A tryptophan stands out at this site, on a helix beside two leucines, an isoleucine and an arginine. It belongs to our target, a dimethyladenosine transferase from Micrococcales. The structures and outcomes that follow were all computed, and none came from an assay.

The target sequence, possibly one domain of the protein: MTSPTPAPAGPTCVARQIVVDAAPTEVFALLANPHRHHEVDGSGTVKQDVIGPRRLAEGDRFRVSMRMLGIPYAITSTVTRLEDDRAIEWRHPGGHRWRWEFEPTGDGRTRVTETFDHTDSPSWLMRLIKAPERNAEGIEKSLARLQRLFADR

The starting design, a 66-residue minibinder: MTELEKVLKEFEQLEKDKVEFSERHKEDKDSGEFDEEATRYYSQMFPVVYVQTKIDLIERLKEVLQ

Computed backbone of the complex, before any changes:
Amino acid sequence: MTSPTPAPAGPTCVARQIVVDAAPTEVFALLANPHRHHEVDGSGTVKQDVIGPRRLAEGDRFRVSMRMLGIPYAITSTVTRLEDDRAIEWRHPGGHRWRWEFEPTGDGRTRVTETFDHTDSPSWLMRLIKAPERNAEGIEKSLARLQRLFADR
Amino acid sequence: MTELEKVLKEFEQLEKDKVEFSERHKEDKDSGEFDEEATRYYSQMFPVVYVQTKIDLIERLKEVLQ
Repeated sequence: MTSPTPAPAGPTCVARQIVVDAAPTEVFALLANPHRHHEVDGSGTVKQDVIGPRRLAEGDRFRVSMRMLGIPYAITSTVTRLEDDRAIEWRHPGGHRWRWEFEPTGDGRTRVTETFDHTDSPSWLMRLIKAPERNAEGIEKSLARLQRLFADR
Repeated sequence: MTELEKVLKEFEQLEKDKVEFSERHKEDKDSGEFDEEATRYYSQMFPVVYVQTKIDLIERLKEVLQ
């Protein structure tokens, strides 16, 4: 087991990466099904109630029930990029994007990069809600959970 | 700077952030600059972050003062 490490990112992005003991098609299939996101969610907010396809395509929308500090809410996201077994990205109503990228390591495993991209969100709001810092922690937790999920099978 | 001074400065910054959010978010709502879903999201998220940050600072203050 390894810990998530920093990945190259622009000034308005936070990114981490980890190696997962599974092929890209297996890891991509998990992330392409929003009904399974709760299994790897590092934010502590994602619940199992999802409205949307079980295999996402570009342009698809999906709605996820969330909870923070005991307060329920829901978020509808739009898939902005999908490349089979390589990448998936969706945009949050607040303007930021979540991006997952899957690169084969050459030995049957996958290097997974998760990116919080806040380029299109208001910078003053990102600062005030501490989104880059809090999401860096959430990304590290989600990548570690993803690695454990495939290691424990 | 001591750990106590750092914690106290963070408390001060948190209250400045609350004032800034209240003033700027009100202007955004009045102008219609955000769509309705984004407005609701940020209106809900900032108080949550404020409370979480304040709790974390209180715990840190307790550790510094023991």

The binder's first helix lay against that tryptophan, W124, and its neighbours R127 and L128. After a loop, the second helix ran across a wider stretch of the target, including M68, Y73, P93 and I129. Each trial made one replacement in the best design so far, which we'll call the baseline.

## Trial 1: E37R

With E37R, in the second helix, the design was predicted to bind far worse. Arginine rested against target P93 as glutamate had, but binder Y42 lost its hydrogen bond to the backbone of target G94. The reversed charge or longer side chain may have unsettled this region.

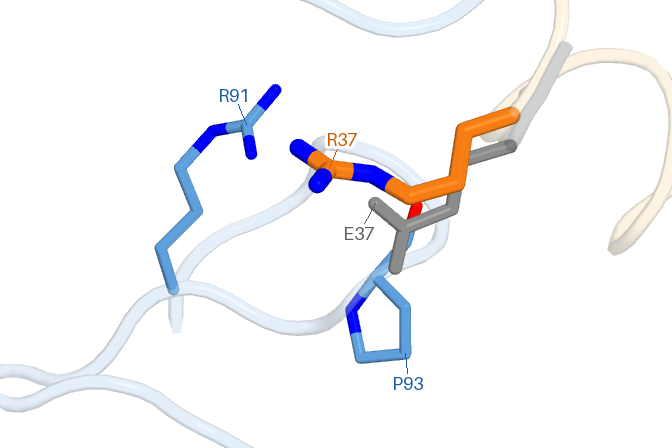
E37R near target R91 and P93, with the old binder laid onto the new pose: old side chain gray, new one orange, target residues blue. Throughout, dashed lines are the polar contacts of just the one model drawn; the description keeps to bonds found in a majority of the models.

## Trial 2: A38L

One residue along, A38L was predicted to bind much worse. Alanine had only brushed target P93. Leucine reached G94, while binder F34 lost target P122 and L125, suggesting that the added bulk displaced the binder's loop.

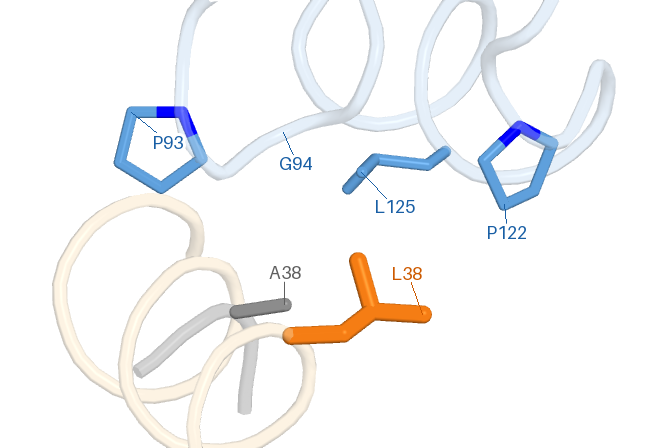
A38L with target P93, G94, P122 and L125.

## Trial 3: Y42V

Y42V, in the second helix, made predicted binding far worse. Tyrosine had spanned target G94, L125, M126 and I129 and hydrogen-bonded to G94's backbone. Valine kept only L125, presumably being too short to bridge the target's loop and helix.

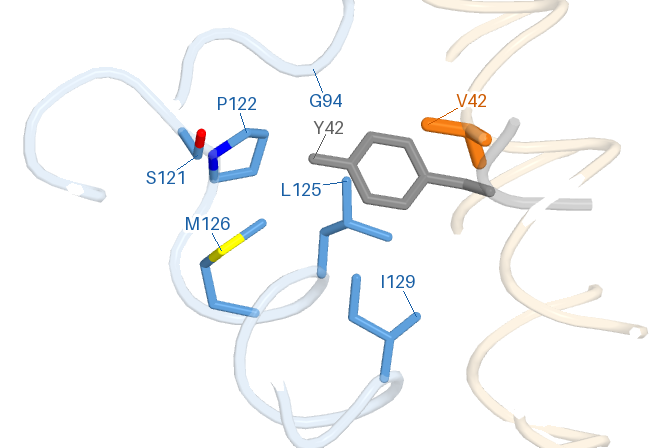
Y42V among target G94, S121, P122, L125, M126 and I129.

## Trial 4: D28A

The first-helix replacement D28A was predicted to bind better and became the baseline. Aspartate had grazed target W124, and alanine made no lasting contact. But binder F21 and F34 now both met W124, so removing a nearby charge may have helped these aromatic rings gather.

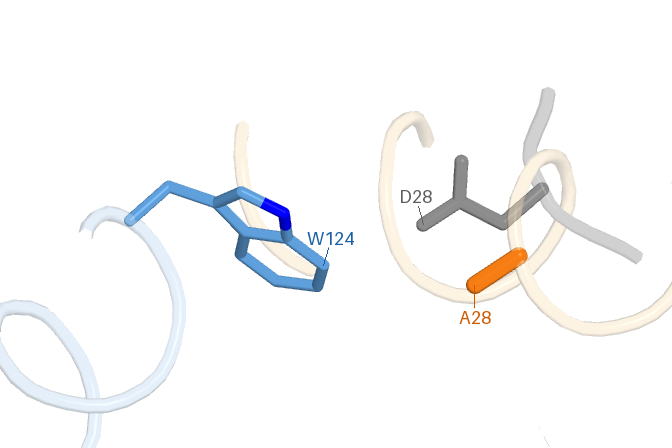
D28A beside target W124.

## Trial 5: E20V

Adding E20V to the first helix gave a design predicted to bind worse. Valine retained glutamate's contact with target L128 but could not form its salt bridge to R127, a likely cost. Binder F21 and F34 also let go of target W124.

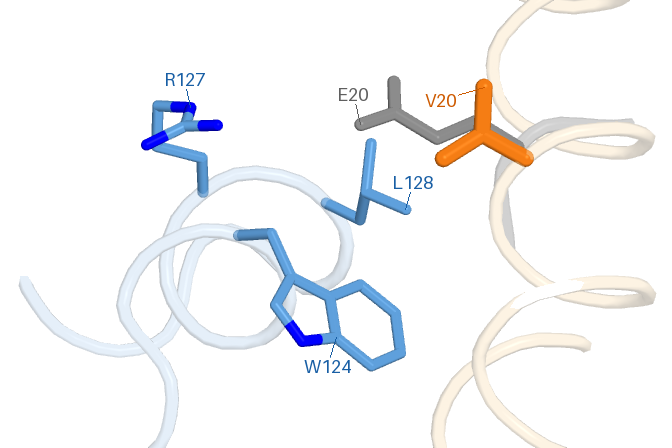
E20V facing target W124, R127 and L128.

## Trial 6: Q44D

In the second helix, Q44D was predicted to bind worse. In the baseline, glutamine had lightly touched target M68, I71, P72 and Y73, while aspartate brushed only the first two. A short, charged side chain may have suited this largely nonpolar patch poorly.

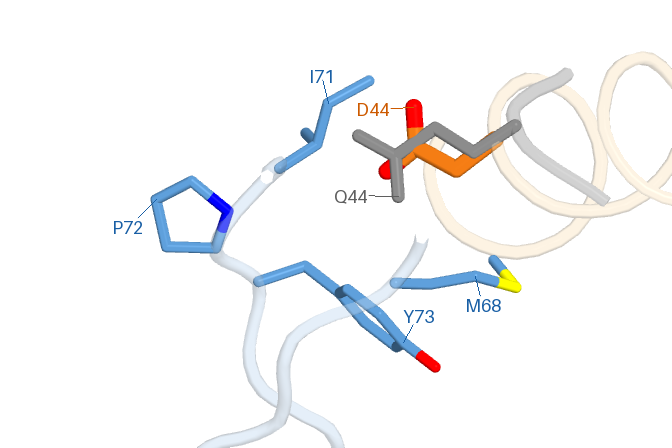
Q44D near target M68, I71, P72 and Y73.

## Trial 7: E20A

Back in the first helix, E20A was predicted to bind far worse. The salt bridge to target R127 disappeared, and alanine scarcely reached L128. Losing that packing as well could explain why it fared worse than valine.

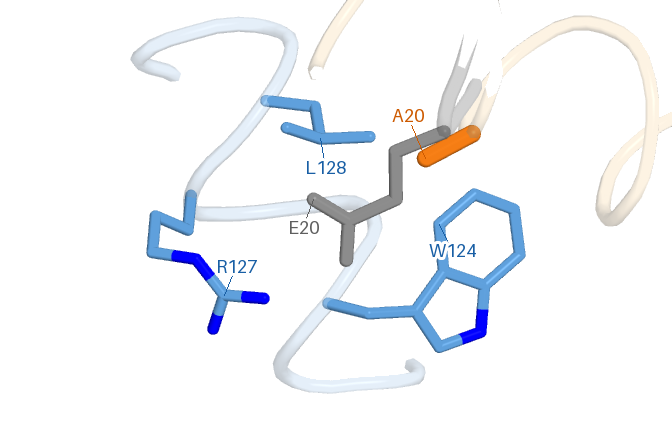
E20A with target W124, R127 and L128.

## Trial 8: E20L

E20L put a larger hydrophobic residue there and was predicted to bind worse. Like valine, leucine leaned on target L128 without pairing with R127. All three replacements also cost binder F21 and F34 their contacts with target W124, so the salt bridge may have helped position its neighbours.

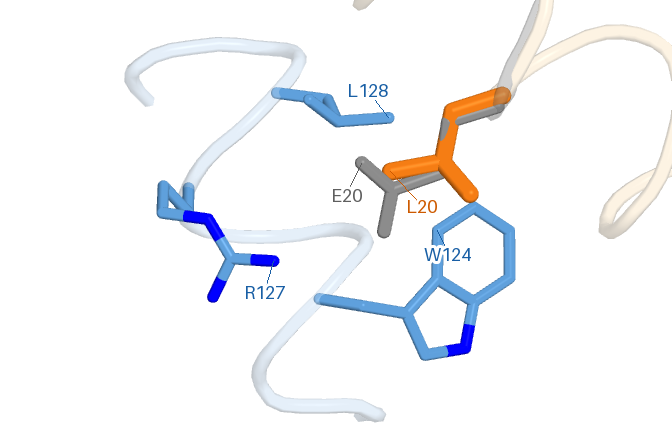
E20L opposite target W124, R127 and L128.

## Trial 9: F46H

Predicted binding was about the same with F46H, in the second helix, so the baseline stayed. Phenylalanine had covered target L128 and I129, and histidine kept only I129. Perhaps the binder's first helix covered L128 well enough already.

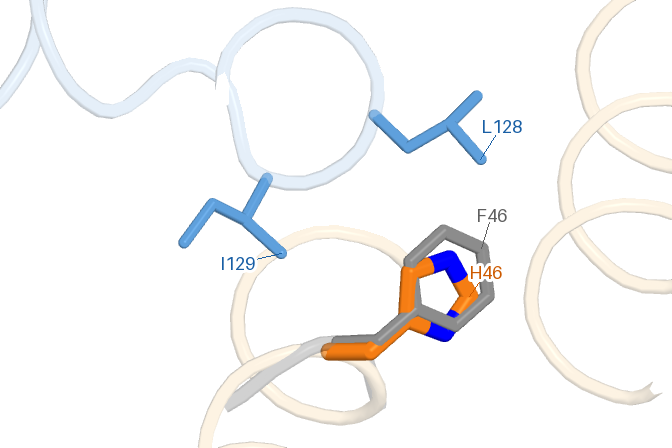
F46H beside target L128 and I129.

## Trial 10: Y42E

The Y42E design was predicted to bind far worse. Tyrosine's contacts with target G94, L125 and I129 gave way to glutamate's with P122 and W124. The whole pose shifted, breaking the salt bridge between binder E20 and target R127. The ring's hydrophobic seat probably could not accommodate a carboxylate.

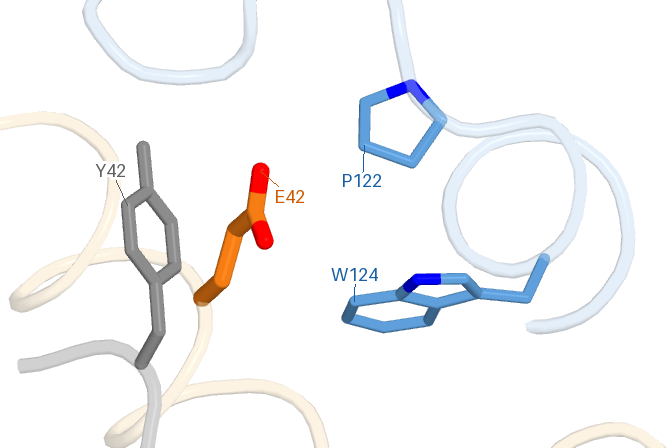
Y42E near target P122 and W124, with the old binder laid onto the new pose.

## Trial 11: Q44R

Q44R left predicted binding essentially unchanged and was not kept. Where glutamine had made glancing contacts, arginine lay against target Y73 and hydrogen-bonded to the backbone of P72. Binder E37 also gained a salt bridge to target R63. The contacts don't explain why no benefit followed.

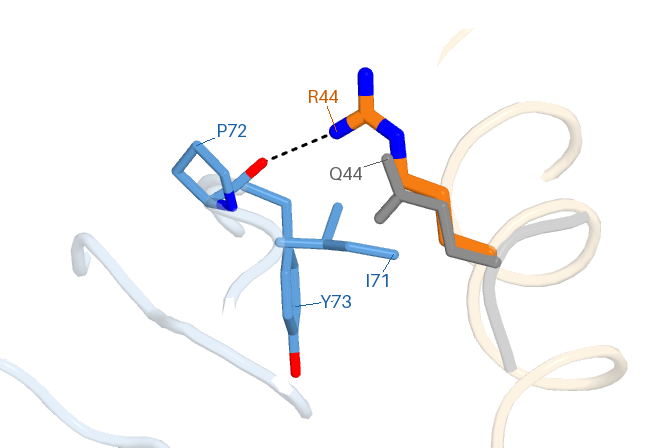
Q44R with target I71, P72 and Y73.

## Trial 12: Y41H

With Y41H, in the second helix, the design was predicted to bind better, and this replacement joined D28A in the baseline. Histidine preserved tyrosine's packing against target Y73, I75 and H92 and added a hydrogen bond to Y73. Binder E37 gained a hydrogen bond to target T76, and binder A38 settled onto target P93. The smaller ring may have let the helix sit more snugly.

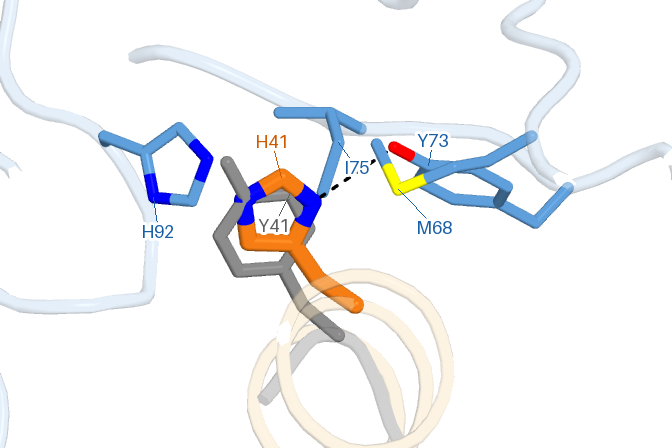
Y41H among target M68, Y73, I75 and H92.

## Trial 13: E33M

The loop replacement E33M was predicted to bind about as well as the new baseline and was set aside. Both side chains only skimmed target P122, apparently leaving methionine little surface to bury.

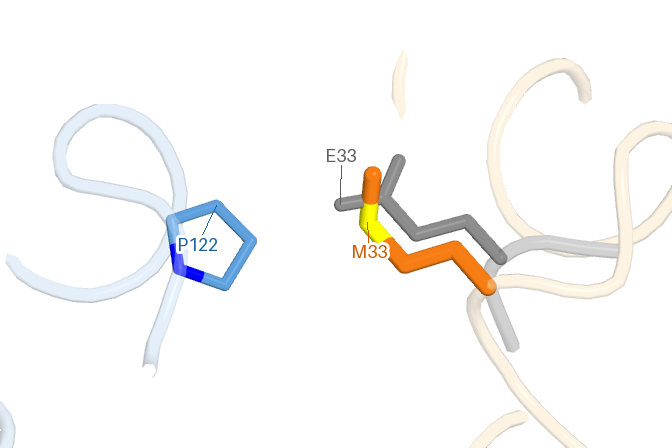
E33M near target P122.

## Trial 14: H25L

For H25L, in the first helix, the prediction was worse binding. Histidine and leucine each just grazed target W124, and binder F34 and T53 even gained contacts, so the interface offered no clear explanation.

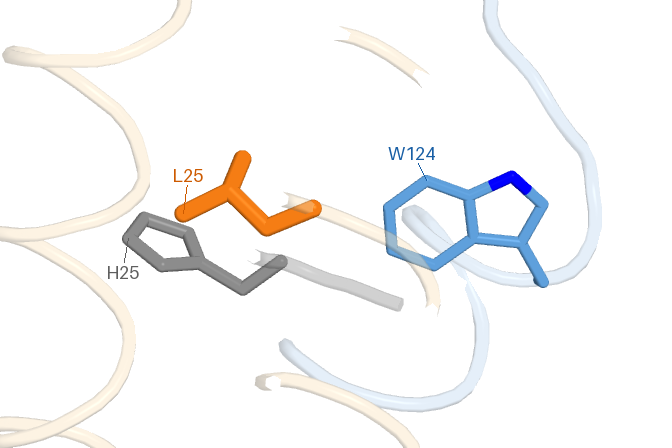
H25L beside target W124.

## Trial 15: D17G

Earlier in that helix, D17G was predicted to bind far worse. Aspartate had rested on target L128, which glycine hardly touched, and binder F21 lost that leucine too. Glycine's flexibility may also have weakened the helix.

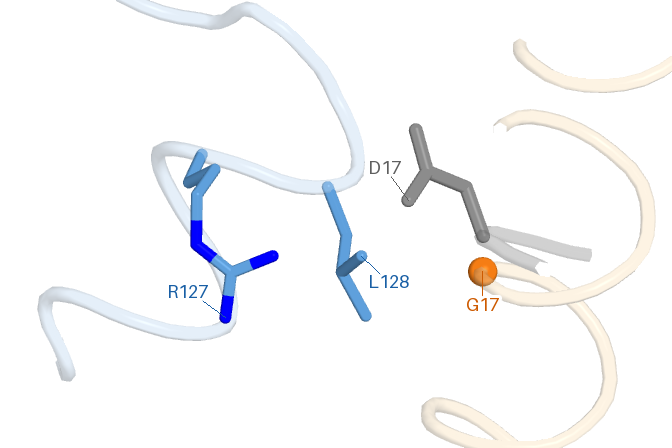
D17G facing target R127 and L128.

## Trial 16: E33D

Shortening the loop's glutamate with E33D made no appreciable difference to predicted binding, and the baseline stood. The faint contact with target P122 vanished, suggesting that it had contributed little.

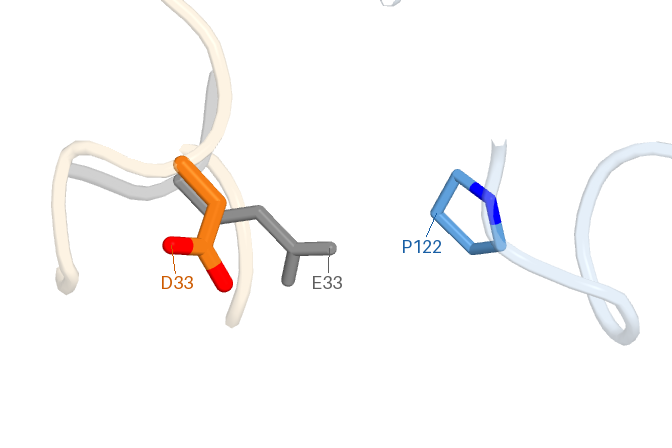
E33D with target P122.

## Trial 17: H41N

H41N, in the second helix, was predicted to bind worse. Asparagine held on to target I75 but lost histidine's packing on Y73 and H92 and its hydrogen bond to Y73. Polarity without a ring seemed insufficient here.

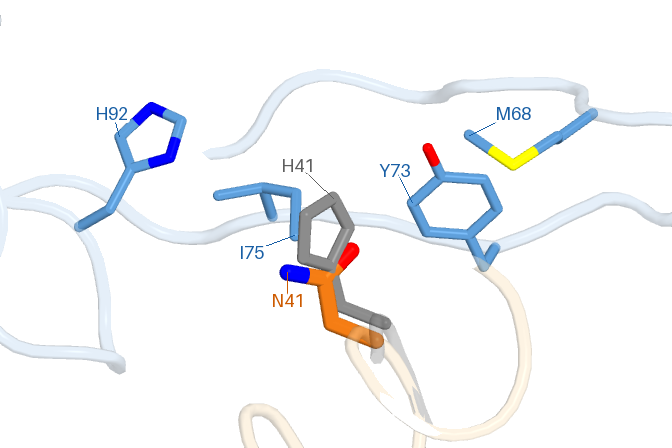
H41N among target M68, Y73, I75 and H92.

## Trial 18: E37N

A helical turn away, E37N was predicted to bind far worse. In the baseline, glutamate had lain across target I75, T76 and P93, hydrogen-bonding to both the side chain and backbone of T76. Asparagine made no stable contact, probably lacking the necessary reach and charge.

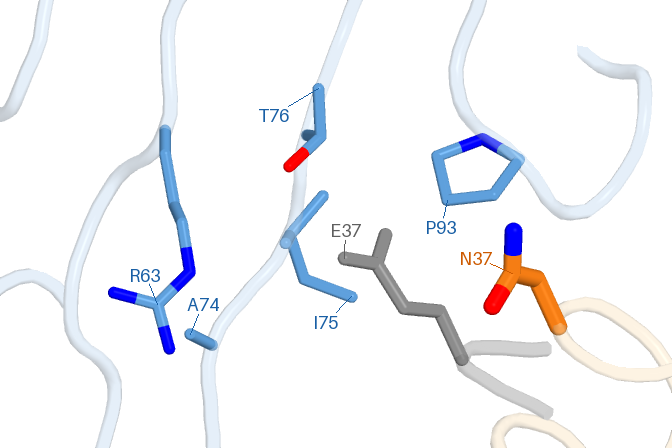
E37N near target R63, A74, I75, T76 and P93.

The best design overall carried D28A and Y41H. It was predicted to bind far better than the start, with a confidently modelled interface.

Its sequence: MTELEKVLKEFEQLEKDKVEFSERHKEAKDSGEFDEEATRHYSQMFPVVYVQTKIDLIERLKEVLQ

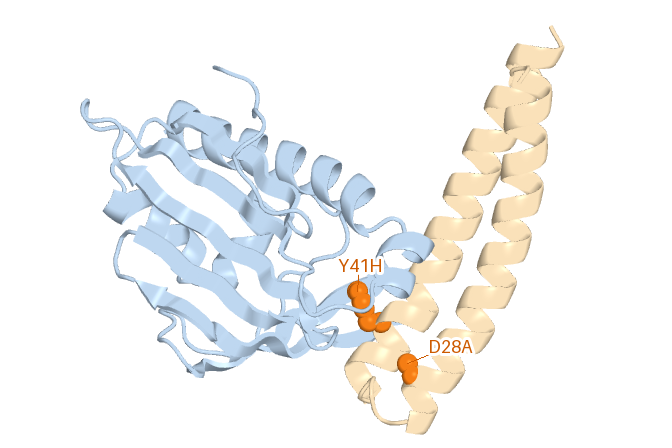
The final complex, with the target pale blue, the binder pale orange and the side chains changed by D28A and Y41H as orange spheres.

So what did this target want? Along the binder's first helix, the predictions favored glutamate at 20, paired with target R127, over every nonpolar substitute tried. They preferred aspartate to glycine at 17, against target L128. They also preferred alanine to aspartate at 28, with binder F21 and F34 gathered around target W124.

Along the second helix, they favored glutamate at 37 to reach target T76, a small alanine at 38, histidine at 41 to pack and hydrogen-bond with target Y73, and tyrosine at 42 to span target G94, L125 and I129. Binder M45, V48 and V49 supplied further hydrophobic contacts but were never varied. Positions 33 and 46 tolerated the replacements tried, and 44 accepted arginine.

The predictions argued against extra bulk at 38, an acid at 42 or 44, arginine or asparagine at 37, leucine at 25, and giving up the ring at either 41 or 42.